Designing an antibody Fv against a PadR regulator domain

How does an antibody hold a surface that is part helix and part loop, where charged and polar side chains sit among hydrophobic ones? Every polar group it covers gives up water and needs a suitable partner in return. That is the problem posed by our target, a PadR N-terminal domain-containing transcription regulator from Actinomycetes.

The target sequence is: MADGNPQLTPAAFQTLLALAKGRAHGYAIMGFVDEVSGGTDRLGPGTLYRTLGRLVADGLVEEAPDASEDQPHDSRRRYYRLTRAGREVAAREAEFLSRLVAVADQAGLLKRAESA

The starting Fv is: VH: EVQLLESGGGLVQPGGSLRLSCAASGFTFKYFNMSWVRQAPGKGLEWVSSIQEGGGDTYYADSVKGRFTISRDNSKNTLYLQMNSLRAEDTAVYYCARFPQGLDPSPSTRPVWGQGTTVTVSS VL: QAVLTQPASLSASPGASASLTCTLRSGIRVAFNAVYWYQQKPGSPPQYLLRYFSDSNKQQGSGVPSRFSGSKDASANAGILLISGLQSEDEADYYCMISLGLGYVFGGGTKLTVL

All structures here are computed, and each effect on binding is judged from a modelled interface rather than measured. Binder residues are marked HC for the heavy chain or LC for the light chain and numbered sequentially along each, while unmarked residues belong to the target. Each candidate is made from the best design so far, the incumbent.

We begin with HC D104V/LC N33D, which is predicted to be neutral. In CDR-H3, the aspartate hydrogen-bonds to target Y79, whereas valine lies against the helical residues A28 and F32. In CDR-L1, a hydrogen bond to K21 becomes a salt bridge. Packing on A67 and H25 is lost elsewhere, so gains and losses may cancel. We keep the starting design.

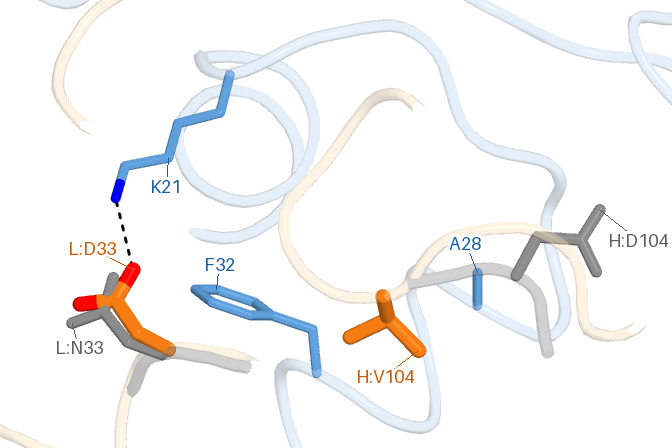
HC D104V/LC N33D near target K21, A28 and F32, with the old binder laid onto the new pose, old side chains gray, new ones orange and target residues blue. These views use one predicted model apiece and draw its polar contacts as dashes; the text goes by what most predictions agree on, which may be fewer bonds.

With HC S108A, predicted affinity hardly moves. This CDR-H3 serine rests against S68 in a target loop, and alanine rests against neighboring A67 instead. The hydroxyl seems to add little in this setting, and the incumbent stays.

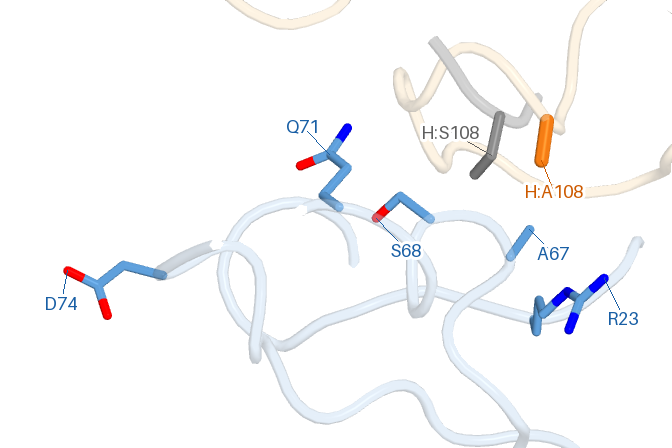
HC S108A with target R23, A67, S68, Q71 and D74.

HC L103W is predicted to be harmless, though no improvement. Both side chains reach from CDR-H3 to target F32, which suggests room for either hydrophobic shape. Hydrogen bonds to Y79 and K21 appear elsewhere while HC P105 loses its packing on H25, and the replacement is not kept.

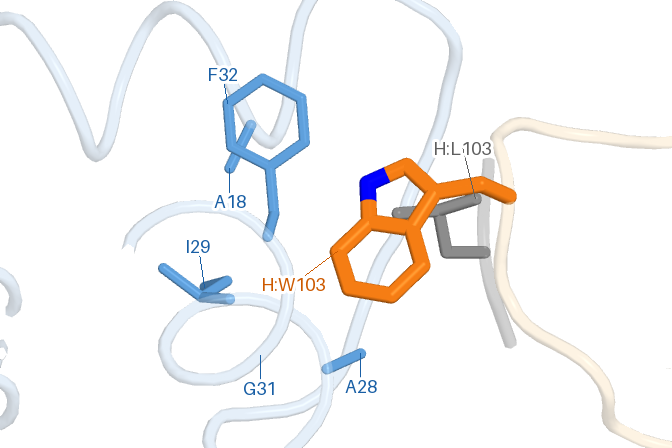
HC L103W among target A18, A28, I29, G31 and F32.

The candidate HC Y31H/LC A31L also comes out neutral in the prediction. The CDR-H1 tyrosine covers P65 and A67, and histidine retains only P65. In CDR-L1, leucine merely grazes E35, as alanine does. Neither is carried forward.

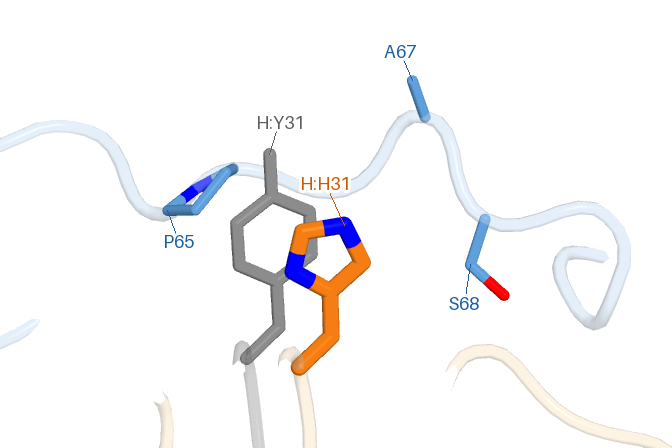
HC Y31H beside target P65, A67 and S68.

With LC S99E, predicted affinity falls sharply. The original CDR-L3 serine has a backbone hydrogen bond with K21. Glutamate might look like a natural partner for that lysine, but this candidate cannot be placed reliably on the target, so there are no new contacts to explain the result.

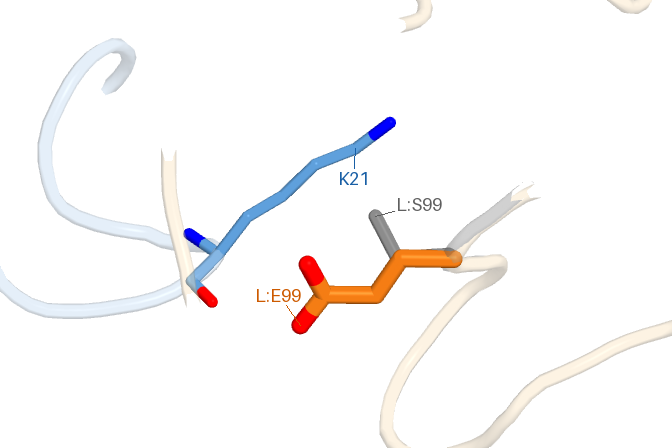
LC S99E with target K21.

HC P105D is predicted to be beneficial. The CDR-H3 proline simply leans on H25, while aspartate hydrogen-bonds to it, and nearby HC L103 gains contact with A28. A polar partner plausibly suits the histidine better, although freeing the backbone from the proline ring may also contribute. This candidate becomes the incumbent.

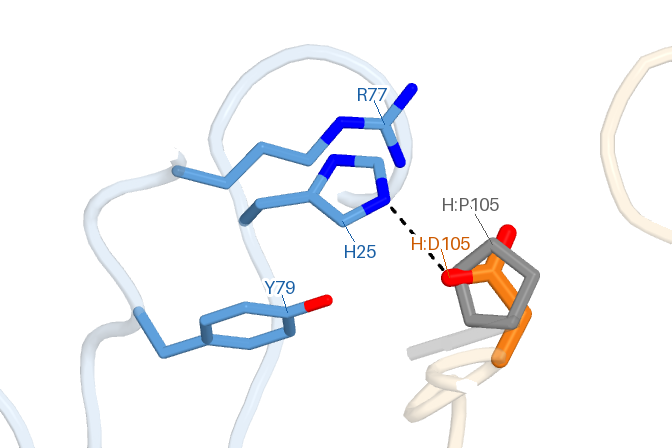
HC P105D with target H25, R77 and Y79.

On that background we add HC G55E/HC S106N, and predicted affinity rises. HC position 55, in CDR-H2, has no lasting contact before or after. In CDR-H3, serine only brushes Q71 and Y79, but asparagine hydrogen-bonds to S68 and Q71, and meets Y79 through both packing and a backbone hydrogen bond. Target R23 also gains a salt bridge with HC E53 and backbone hydrogen bonds with HC Y31 and HC D104. The longer amide side chain, able to donate and accept hydrogen bonds, is a likely contributor, though this pair cannot separate the two replacements. Both pass into the new incumbent.

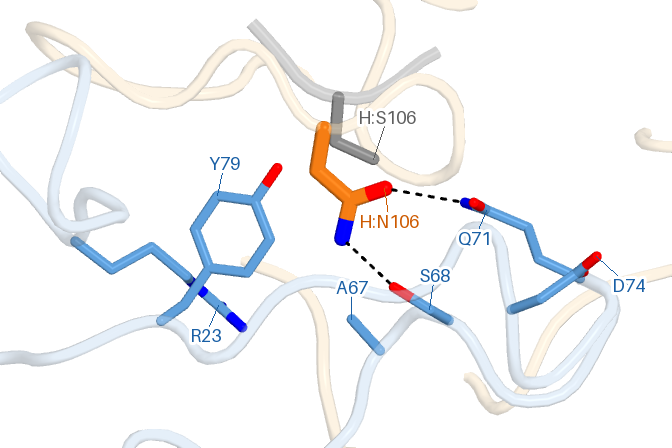
HC S106N with target R23, A67, S68, Q71, D74 and Y79.

HC Y31L/LC F53N is predicted to be deleterious. Leucine keeps the tyrosine's contact with P65 but loses D66 and the backbone hydrogen bond to R23. In CDR-L2, phenylalanine lies against the helical residues F32 and E35, and asparagine finds no regular partner. Losing either aromatic surface could account for the decline, and we keep both rings.

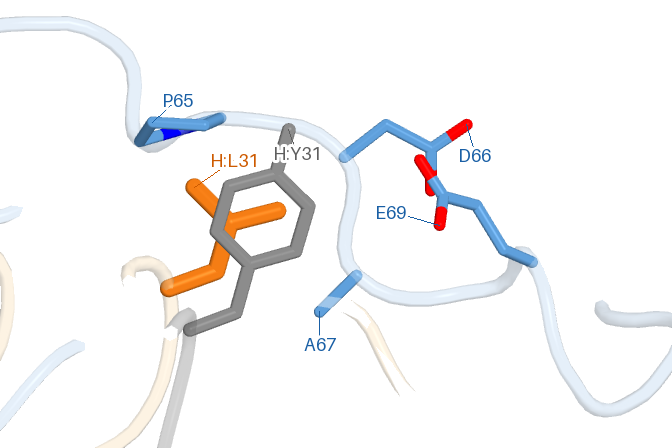
HC Y31L near target P65, D66, A67 and E69.

For HC N106S/LC A31G, predicted affinity falls. Restoring serine removes the asparagine's hydrogen bonds and leaves a glancing contact with Y79, while HC D105 also loses its bond to that tyrosine. Glycine in CDR-L1 skims E35 much as alanine does. This supports a role for the asparagine, although added flexibility from glycine could share the blame.

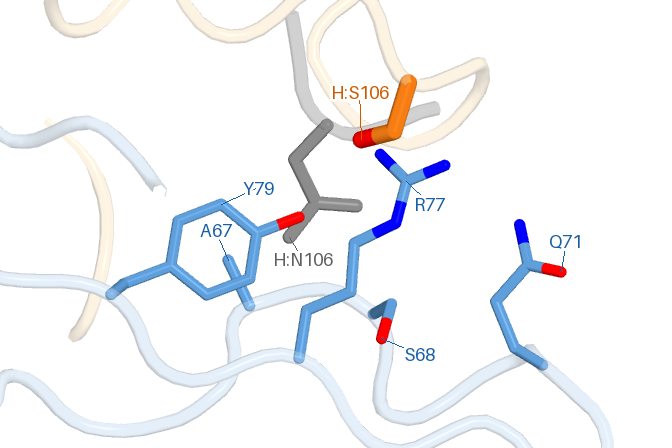
HC N106S with target A67, S68, Q71, R77 and Y79.

Next comes HC G102L/LC L102V, predicted to be harmful. The CDR-H3 glycine pairs its backbone with that of K21. Leucine trades this hydrogen bond for packing against K21 and F32, and the backbone bond between HC D104 and R23 disappears too. Glycine may allow a close approach that a larger residue prevents. However, the CDR-L3 valine also gives up a faint contact with R87, so the cause is not isolated.

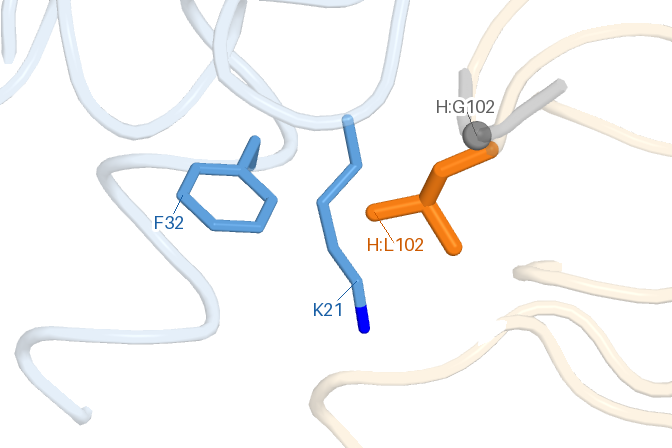
HC G102L beside target K21 and F32.

HC D105R brings a large drop in predicted affinity. In the incumbent, aspartate hydrogen-bonds to both H25 and Y79, while arginine holds on to nothing. Its neighbor HC D104 loses backbone bonding and packing with R23 and picks up Y79. Taken with the earlier proline, this suggests that a short hydrogen-bond acceptor fits here, and that a long, positive side chain is poorly suited to a site bearing several arginines.

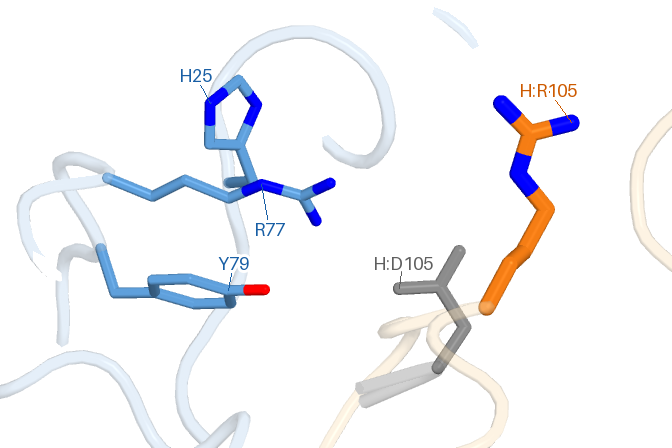
HC D105R with target H25, R77 and Y79.

The prediction for HC D104P/LC F53W is deleterious. The aspartate engages R23 through a salt bridge, packing and a hydrogen bond between backbones. Proline, which has neither a charge nor a backbone NH, loses all of these. Tryptophan in CDR-L2 keeps target F32 but lets go of E35, and the binder shifts on the target. Losing R23 is a plausible cause, though the larger ring may matter too.

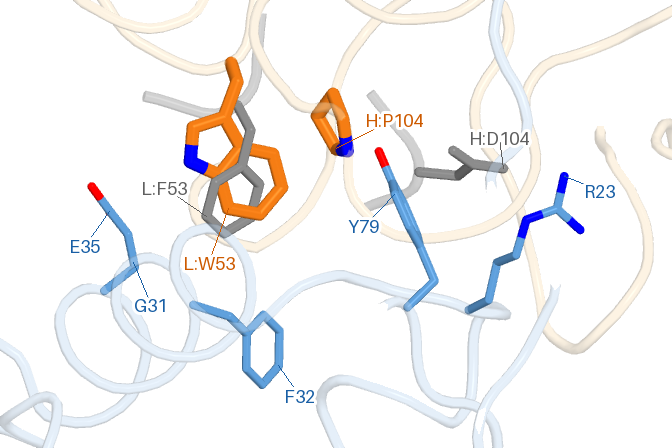
HC D104P/LC F53W with target R23, G31, F32, E35 and Y79.

HC P107N lowers predicted affinity. This CDR-H3 proline makes only slight contact with Q71, and asparagine makes none that persists, so direct contacts explain little. Yet HC D104 loses its backbone bond and packing with R23, and HC Y31 loses D66. The proline may help by shaping the loop for its neighbors.

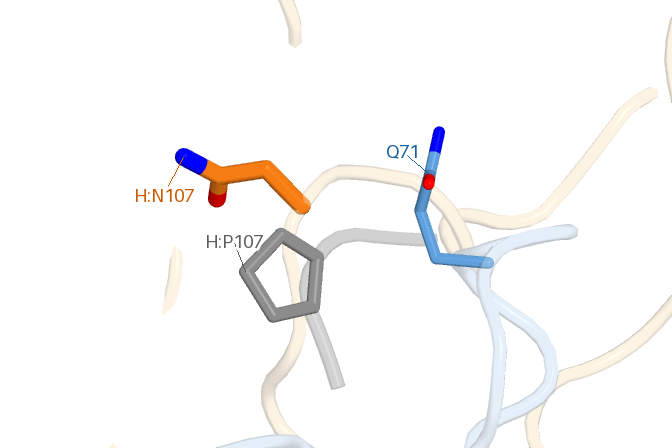
HC P107N near target Q71.

HC N106L/HC P107Y is predicted to be strongly harmful. Leucine cannot reproduce the amide's hydrogen bonds, and the position loses S68, Q71 and Y79. Tyrosine reaches R77, the binder settles differently, and HC R98 forms a salt bridge with E69. These gains apparently cannot repay the lost polar network and a possible change in loop shape, so the incumbent stands.

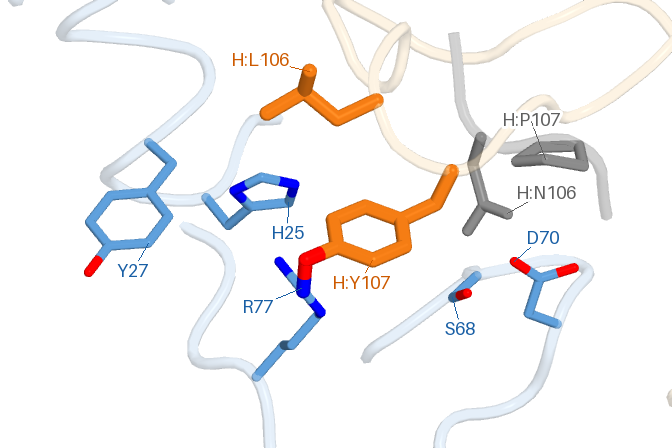
HC N106L/HC P107Y with target H25, Y27, S68, D70 and R77, the old binder laid onto the new pose.

With HC E53W, predicted affinity falls. The CDR-H2 glutamate forms salt bridges with R23 and with R81 on a target strand. Tryptophan spreads over both arginines, A64 and P65, but cannot balance their charge. HC E55 picks up a salt bridge to R81 while coming close to the like charge of E62, and HC D104 loosens its hold on R23. Charge pairing here seems worth more than broader packing.

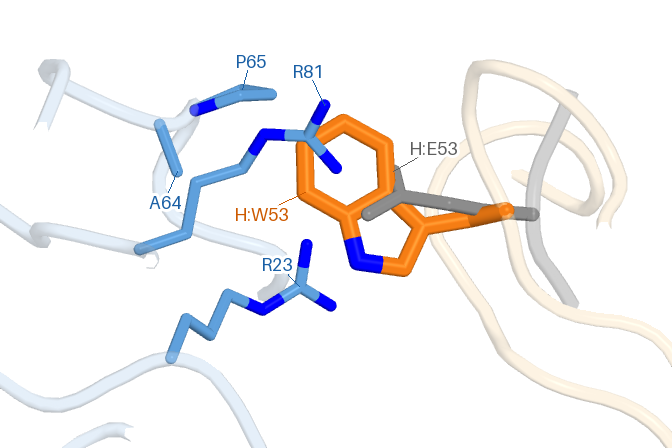
HC E53W with target R23, A64, P65 and R81.

The best design overall therefore carries HC G55E/HC P105D/HC S106N, with the light chain unchanged. Its predicted binding is far better than that of the start, although confidence in the modelled interface is only moderate.

Its sequence is: VH: EVQLLESGGGLVQPGGSLRLSCAASGFTFKYFNMSWVRQAPGKGLEWVSSIQEGEGDTYYADSVKGRFTISRDNSKNTLYLQMNSLRAEDTAVYYCARFPQGLDDNPSTRPVWGQGTTVTVSS VL: QAVLTQPASLSASPGASASLTCTLRSGIRVAFNAVYWYQQKPGSPPQYLLRYFSDSNKQQGSGVPSRFSGSKDASANAGILLISGLQSEDEADYYCMISLGLGYVFGGGTKLTVL

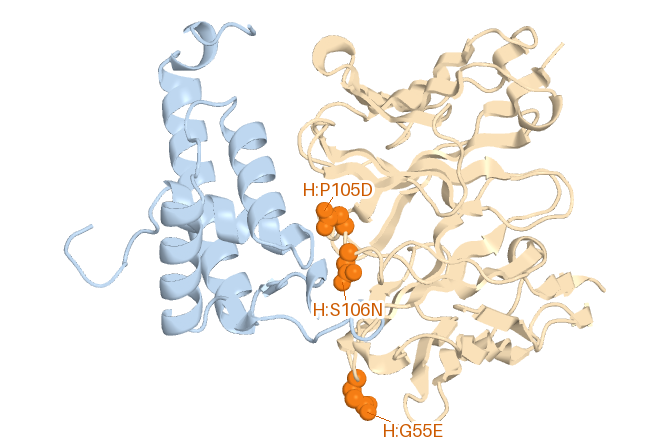
The whole final complex, with the target pale blue, the binder pale orange and side chains that differ from the start as orange spheres.

So what does this target want? The predictions favor a CDR-H3 that meets its loops with matching polar groups: aspartate at HC 105 for H25 and Y79, and asparagine at HC 106 for S68, Q71 and Y79. They favor acidic side chains at HC 53 and HC 104 for R23, with HC 53 also reaching R81. The case for HC D105 is the cleanest, since it arrives alone, while HC E55 has no demonstrated benefit of its own.

Around that polar center, the favored design keeps a hydrophobic residue at HC 103 and an aromatic one at LC 53 against target F32, with HC Y31 over P65. It also keeps HC G102 and HC P107, probably for loop geometry. The predictions argue most strongly against arginine at HC 105, glutamate at LC 99, and leucine with tyrosine at HC 106 and HC 107. More broadly, they discourage giving up a well-placed hydrogen bond or salt bridge for extra bulk.